Biochemist: What catches my eye on this target is a helical phenylalanine with a tyrosine one turn further along, a greasy aromatic patch with charged residues around it. The protein is an RNA polymerase sigma-70 factor of the ECF subfamily, from Hathewaya proteolytica, and sigma factors guide RNA polymerase to promoters.
Target sequence: MSVIPKKTGQSYKGVVDVDMLVMRARSKDKEAFVKLMELNMQSMYKVAKAYLKNDEDVADAIQDTILICYEKIGDLKKCKYFKTWMIRILINKCKDSLNLGKKIYFTDEILEVPVQEMDFDRMEFVELLKIVDEKYRTILLLYYLEGFNTREISEILELNEKTVQTRLSRGRDLFSKKYMMEMKGVGCR
Starting binder, a 65-residue minibinder: PSNLSEEELEVIFKFLFGDLDDDILERLARIIREHPDDVRRILRILGPMMMTREQREFVEERLSR

Modelled complex:
Amino acid sequence: MSVIPKKTGQSYKGVVDVDMLVMRARSKDKEAFVKLMELNMQSMYKVAKAYLKNDEDVADAIQDTILICYEKIGDLKKCKYFKTWMIRILINKCKDSLNLGKKIYFTDEILEVPVQEMDFDRMEFVELLKIVDEKYRTILLLYYLEGFNTREISEILELNEKTVQTRLSRGRDLFSKKYMMEMKGVGCR
Amino acid sequence: PSNLSEEELEVIFKFLFGDLDDDILERLARIIREHPDDVRRILRILGPMMMTREQREFVEERLSR
Repeated sequence: MSVIPKKTGQSYKGVVDVDMLVMRARSKDKEAFVKLMELNMQSMYKVAKAYLKNDEDVADAIQDTILICYEKIGDLKKCKYFKTWMIRILINKCKDSLNLGKKIYFTDEILEVPVQEMDFDRMEFVELLKIVDEKYRTILLLYYLEGFNTREISEILELNEKTVQTRLSRGRDLFSKKYMMEMKGVGCR
Repeated sequence: PSNLSEEELEVIFKFLFGDLDDDILERLARIIREHPDDVRRILRILGPMMMTREQREFVEERLSR
């Protein structure tokens, strides 16, 4: 099993100590929490777009996630678990959105966090991942775009790690086969 | 359309998925030499998200000749 780290959550210019931001946010420092959400906005967009079709539902799921994180970040046991914890909340909100259909959004915004759209290159990759079924797509996205290892993915998705490993392997095979069909001009589903 | 065979595409994907065995690297180097534009096209989309620095260096050394 090969694990190749693809990305860290660290910002390059003006180095940001993410663990320090998490510690301050756990103490209800609003400015630290807003900064923490800004640093993770693209991750949240990538994940939500893999589940949800329209941008309104994506924005609603992200906003719900931000509110829950603000309310419950004090329950987080260790700063290093913040990103897996947040992504798990987001995925649950995306699944709620799919199950309930259109959601009437009632906003009582406690925090204003700038919403950033992902650039076209990252969206092109997310769109390519849609050629495989959701259960494989989610694992490929978390592994390759977000850089989680299989243990972290097992915690996010509430699956045992062997199931994650099997789905990652199968998802790779399915993705490459369907990509090759698309390259040859064969119809894509 | 691509000029890459199914076998050649499989090698590229094994490399992208982190299979860095000497056999895969040797075969990829041949594919890059023979079909550099096809390799560039695939890696424009998949490379930034899937390749480590080491994988990028391997490919870029061989594409820049």

Structural biologist: Those two are F175 and Y179 on the target. F125, L128 and Y144 add to the greasy surface, while R122, E124, R172 and K184 supply charge. Everything we discuss is computed, not measured: both the structures and the effect of each mutation come from a structure prediction model, by comparing how it scores the interfaces. For the starting binder, the model finds no placement it trusts.

Biochemist: Take F13I, then, in the binder's helix 1. With no trusted placement, I can't say what F13 touches. What does trading the ring for a branched aliphatic chain do?

Structural biologist: Predicted binding is reduced, so F13 stays. The variant has no reliable placement either, so no contacts explain the drop. Losing an aromatic ring that could suit a greasy surface is one possible reason.

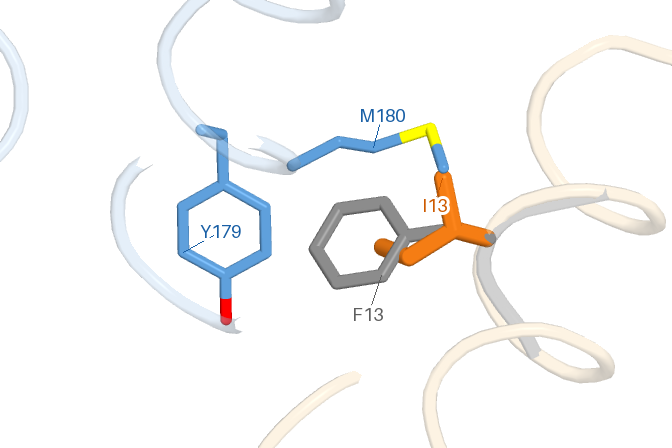
Close-up of F13I, with the old binder laid onto the new pose: old side chain gray, new one orange, target residues Y179 and M180 blue. Only one of the repeated predictions is pictured each time, with dashes for its possible hydrogen bonds; the text goes by what most predictions agree on, which may be fewer bonds.

Biochemist: Next is I42L, in the binder's helix 3. The contacts of I42 are equally undefined. Does moving the branch point matter?

Structural biologist: Predicted binding is unchanged, and the starting design is kept. The placement remains uncertain. The two side chains are similar in size and greasiness, which probably explains the flat result.

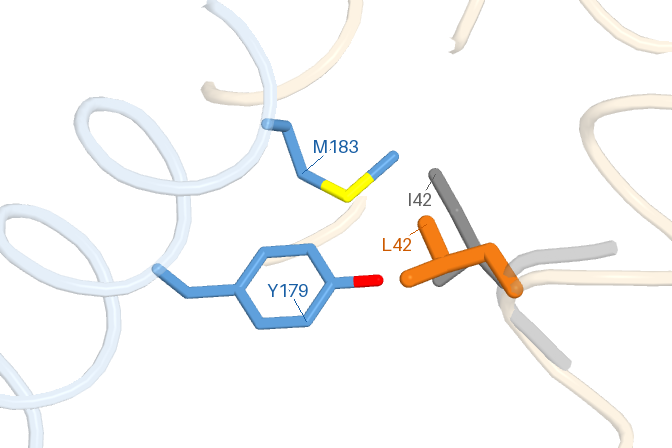
Close-up of I42L, with target residues Y179 and M183.

Biochemist: Now a double variant, I45T+M49Y, both in helix 3 and both without defined contacts beforehand. One mutation brings in a small polar side chain, the other a large aromatic one.

Structural biologist: Again there is no real change in predicted binding, and neither mutation is carried forward. With no dependable pose and two mutations at once, we can't tell whether both are neutral or whether they offset each other.

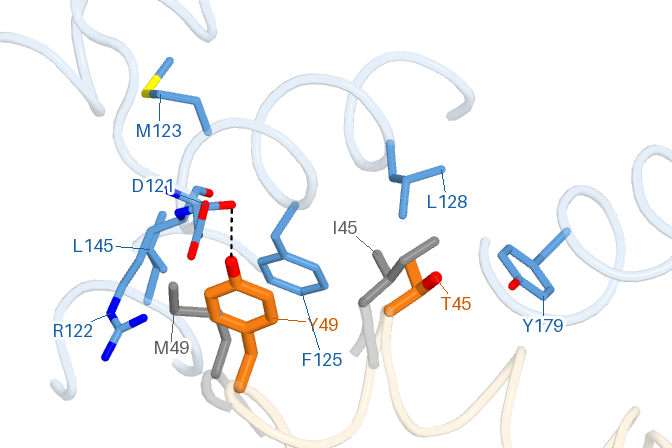
Close-up of I45T+M49Y, with target residues D121, R122, M123, F125, L128, L145 and Y179.

Biochemist: R44Y is also in helix 3. It removes a positive charge and adds a ring, and the contacts of R44 are still unknown.

Structural biologist: This one lowers predicted binding, so R44 is retained. The model still can't place the binder, but the target has acidic residues such as D121 and E124, and losing a positive charge that could pair with one of them may be the cost.

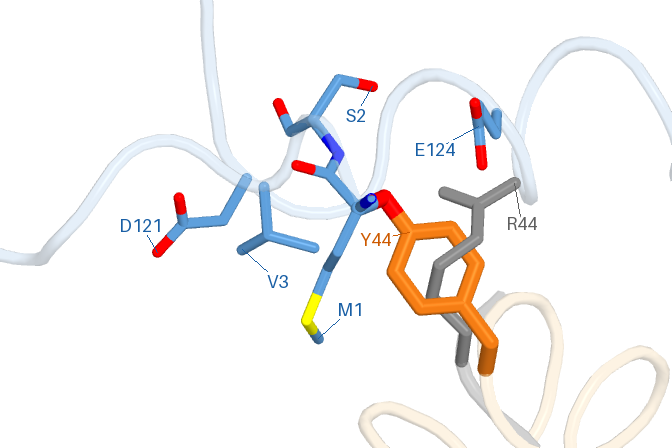
Close-up of R44Y, with target residues M1, S2, V3, D121 and E124.

Biochemist: F17Y+P48V changes both helices: a hydroxyl is added to the ring at position 17 in helix 1, and a proline in helix 3 gives way to valine. Neither old residue has a defined contact.

Structural biologist: Predicted binding is improved, and this becomes the best design so far. A pose now emerges. The side chain of Y17 hydrogen-bonds to the backbone of the target's R172 and rests against R172 and S176, whereas V48 only grazes D121. The new hydroxyl probably helps, since phenylalanine can't make that bond, but the pair alone doesn't divide the credit.

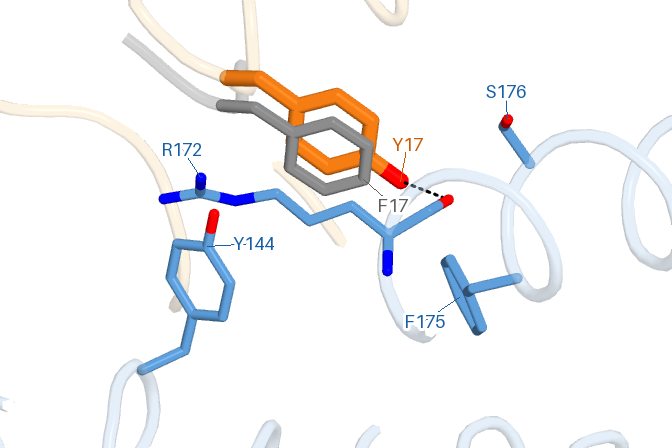
Close-up of F17Y+P48V, with target residues Y144, R172, F175 and S176.

Biochemist: Then consider Y17L on that design. Y17 holds the R172 backbone and touches R172 and S176. Is a greasy side chain enough there?

Structural biologist: Predicted binding is greatly reduced, and the model loses its reliable placement. Y17 stays. Leucine has neither the ring nor the hydroxyl, so the hydrogen bond can't form, which is the likely reason.

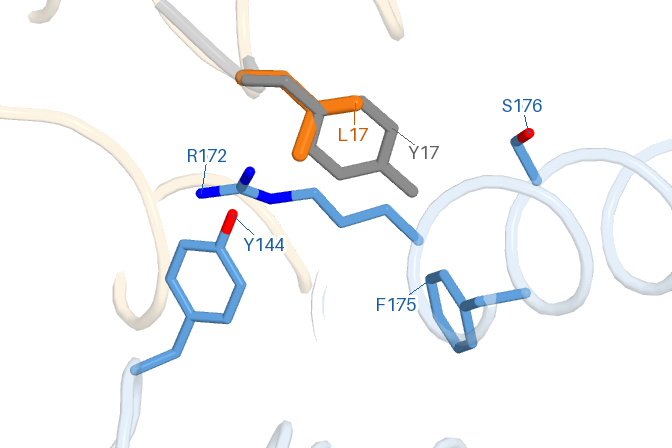
Close-up of Y17L, with the variant laid onto the earlier design's pose and target residues Y144, R172, F175 and S176.

Biochemist: F13E+M49L is next. In the best design so far, F13 lies against F175, S176 and Y179, and M49 touches R122, F125 and L145.

Structural biologist: The variant is predicted to bind less well, so both original residues remain. E13 does form a salt bridge with K184 and touches M180, and L49 reaches F125, Y144, R172 and F175. But the binder shifts, and Y17 loses its contacts with R172, hydrogen bond included. The new salt bridge probably doesn't repay those losses, though the two mutations can't be separated here.

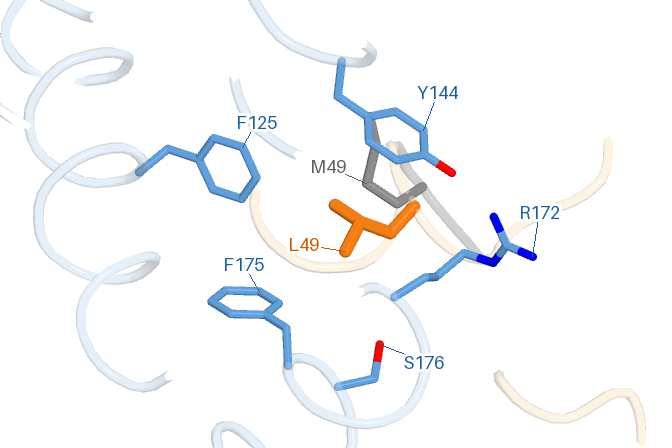
Close-up of M49L from the F13E+M49L variant, with the old binder laid onto the new pose and target residues F125, Y144, R172, F175 and S176.

Biochemist: Back to position 17 with Y17E. The tyrosine still has its hydrogen bond to the R172 backbone and its contacts with R172 and S176. Glutamate is polar, and there is an arginine nearby.

Structural biologist: Even so, there is a large drop in predicted binding, and no dependable pose survives. Y17 is kept. Glutamate could in principle attract R172, but it has no ring, and the model shows no contact that makes up for the tyrosine's.

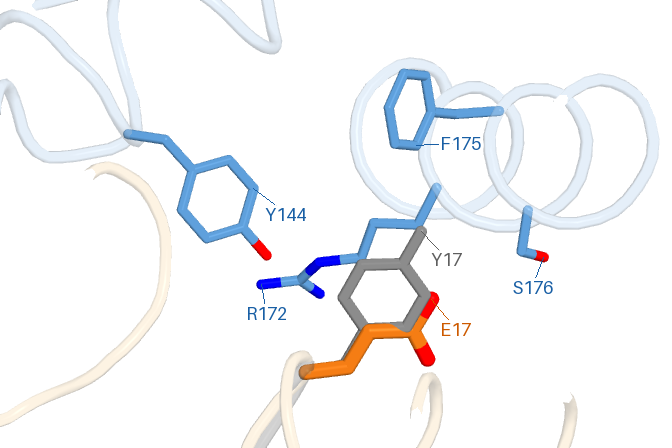
Close-up of Y17E, with the variant laid onto the earlier design's pose and target residues Y144, R172, F175 and S176.

Biochemist: I45F+V48A makes one side chain in helix 3 larger and another smaller. I45 touches E124, F125 and L128, while V48 just brushes D121.

Structural biologist: Predicted binding is reduced, and the best design so far stands. The pose is no longer reliable, so there are no new contacts to read. The larger ring may not fit where I45 sits, but the alanine could contribute too.

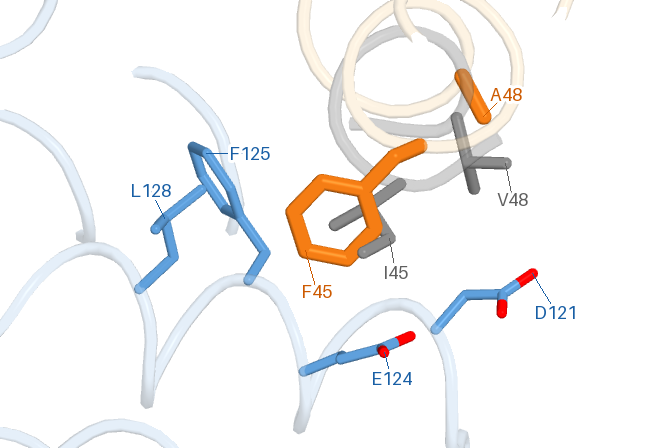
Close-up of I45F+V48A, with target residues D121, E124, F125 and L128.

Biochemist: L9F sits in helix 1, two turns before Y17. L9 touches only M180. What does a ring do there?

Structural biologist: Predicted binding is improved, giving a new best design so far. F9 reaches Y179, M180, M183 and K184, and S2 near the binder's start gains a backbone hydrogen bond with M183. A broad aromatic side chain probably covers this methionine-rich surface better than leucine does.

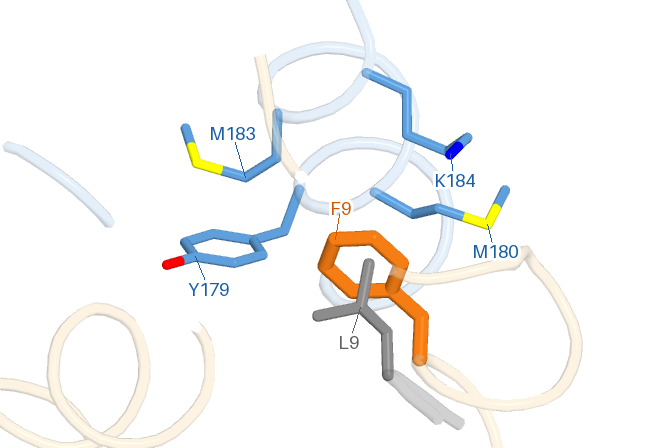
Close-up of L9F, with target residues Y179, M180, M183 and K184.

Biochemist: On that new background comes I45Y+M49L. I45 now touches D121, E124 and F125, and M49 touches R122, F125 and L145.

Structural biologist: The pose is lost and predicted binding falls sharply, so neither mutation is adopted. A bulky tyrosine may be too large for the place I45 occupies, but M49L came with it, and the blame can't be assigned.

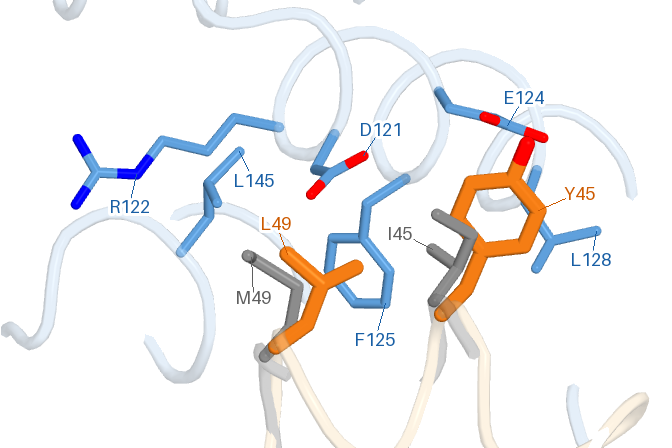
Close-up of I45Y+M49L, with the variant laid onto the earlier design's pose and target residues D121, R122, E124, F125, L128 and L145.

Biochemist: L4F lies in the loop before helix 1. L4 contributes through its backbone, which hydrogen-bonds to K184. Would a larger side chain matter?

Structural biologist: It does: predicted binding is reduced, and L4 stays. F4 has no lasting contact with the target, and the bond to K184 is gone. The bulkier ring may disturb the loop, although the contacts don't show how.

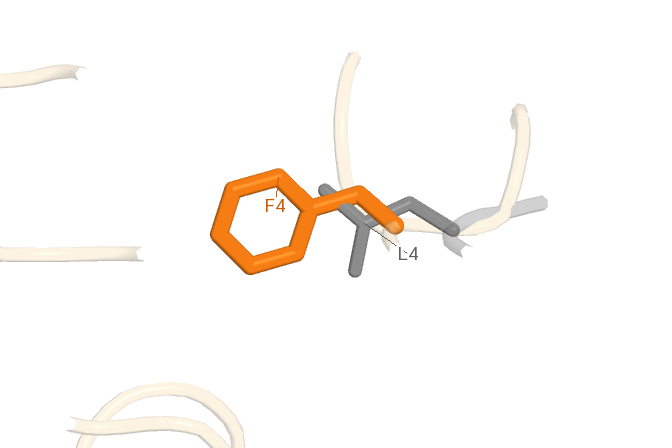
Close-up of L4F, where no target residue is close enough to be drawn.

Biochemist: M51K is in the loop after helix 3. M51 has no lasting contact with the target. Here a greasy side chain becomes a long, positively charged one.

Structural biologist: Predicted binding is improved, and K51 joins the best design so far. Its side chain hydrogen-bonds to the backbone of Y143 and lies along Y143 and Y144. Nearby, V48 picks up F125 and L145, while M49 gains Y144 but gives up R122 and L145. Lysine likely suits this spot because it is long enough to cover the tyrosines and polar enough to bond with the backbone.

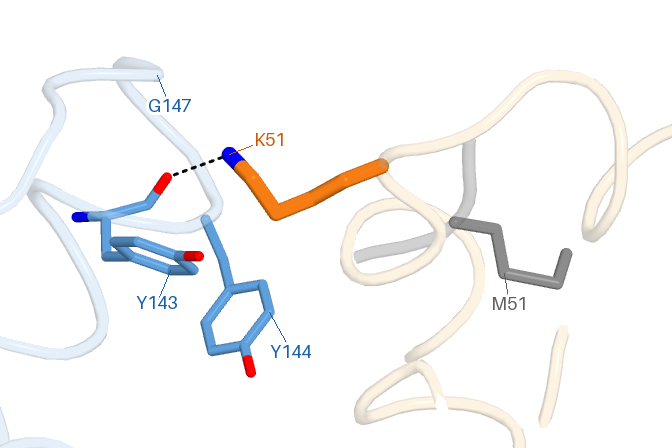
Close-up of M51K, with the old binder laid onto the new pose and target residues Y143, Y144 and G147.

Biochemist: F13E again, this time by itself. F13 still rests on F175, S176 and Y179.

Structural biologist: Predicted binding is greatly reduced, so F13 remains. E13 touches S176 but comes near D173, which is also negative, and the aromatic contacts are gone. E6 gains a salt bridge with K184, yet that doesn't rescue the variant. Putting a charge in place of a ring on a greasy surface, close to a like charge, is the probable cause.

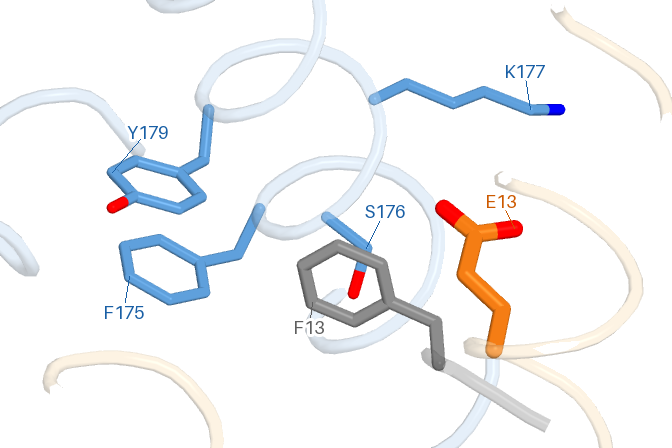
Close-up of F13E, with target residues F175, S176, K177 and Y179.

Biochemist: And L46A, in helix 3? L46 sits against F125, F175 and Y179.

Structural biologist: Predicted binding collapses, along with the trusted pose, and L46 is kept. Alanine is probably too small to fill the space among those three rings.

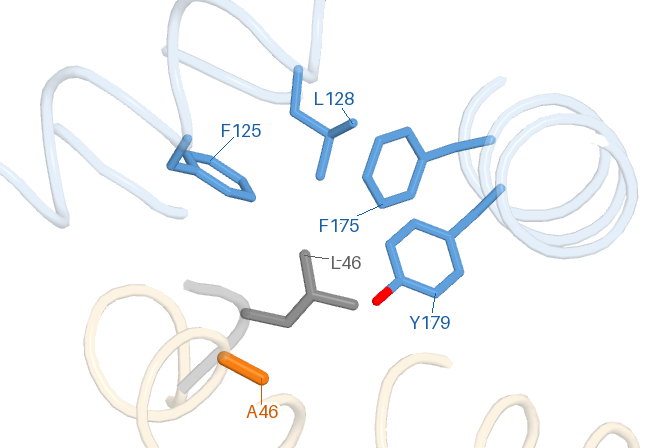
Close-up of L46A, with the variant laid onto the earlier design's pose and target residues F125, L128, F175 and Y179.

Biochemist: So which design comes out on top?

Structural biologist: The one carrying F17Y, P48V, L9F and M51K. Its predicted binding is far better than the starting design's, and the model is now confident of the interface.
Best design overall: PSNLSEEEFEVIFKFLYGDLDDDILERLARIIREHPDDVRRILRILGVMMKTREQREFVEERLSR

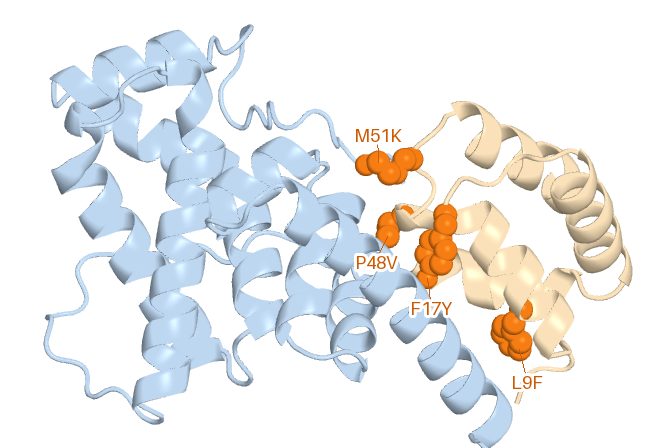
The whole final complex, with the target pale blue, the binder pale orange, and the side chains that differ from the start shown as orange spheres.

Biochemist: What, then, does this target want from a binder?

Structural biologist: In helix 1, the predictions favor aromatic side chains at 9, 13 and 17. F9 covers Y179, M180 and M183, and F13 covers F175, S176 and Y179. Y17 needs its hydroxyl as well as its ring, to reach the R172 backbone. Avoid glutamate at 13 or 17, and leucine at 17.

Biochemist: And helix 3?

Structural biologist: Keep L46, a greasy side chain large enough to fill the space between F125, F175 and Y179; alanine is too small. I45 seems to prefer a compact aliphatic side chain, since both variants with a ring there do worse, though each carried a second mutation. R44 pairs with E124 in the final pose, so a positive charge looks useful. V48 and M49 add greasy contacts, but neither was tested alone, so their preferences stay open.

Biochemist: That leaves the loops.

Structural biologist: At 51, favor a long, positively charged side chain that can lie along Y143 and Y144 and bond to the backbone of Y143. At 4, keep leucine, whose backbone holds K184, and avoid a bulky ring. All of this is what the predictions favor; whether the design really binds is still unknown.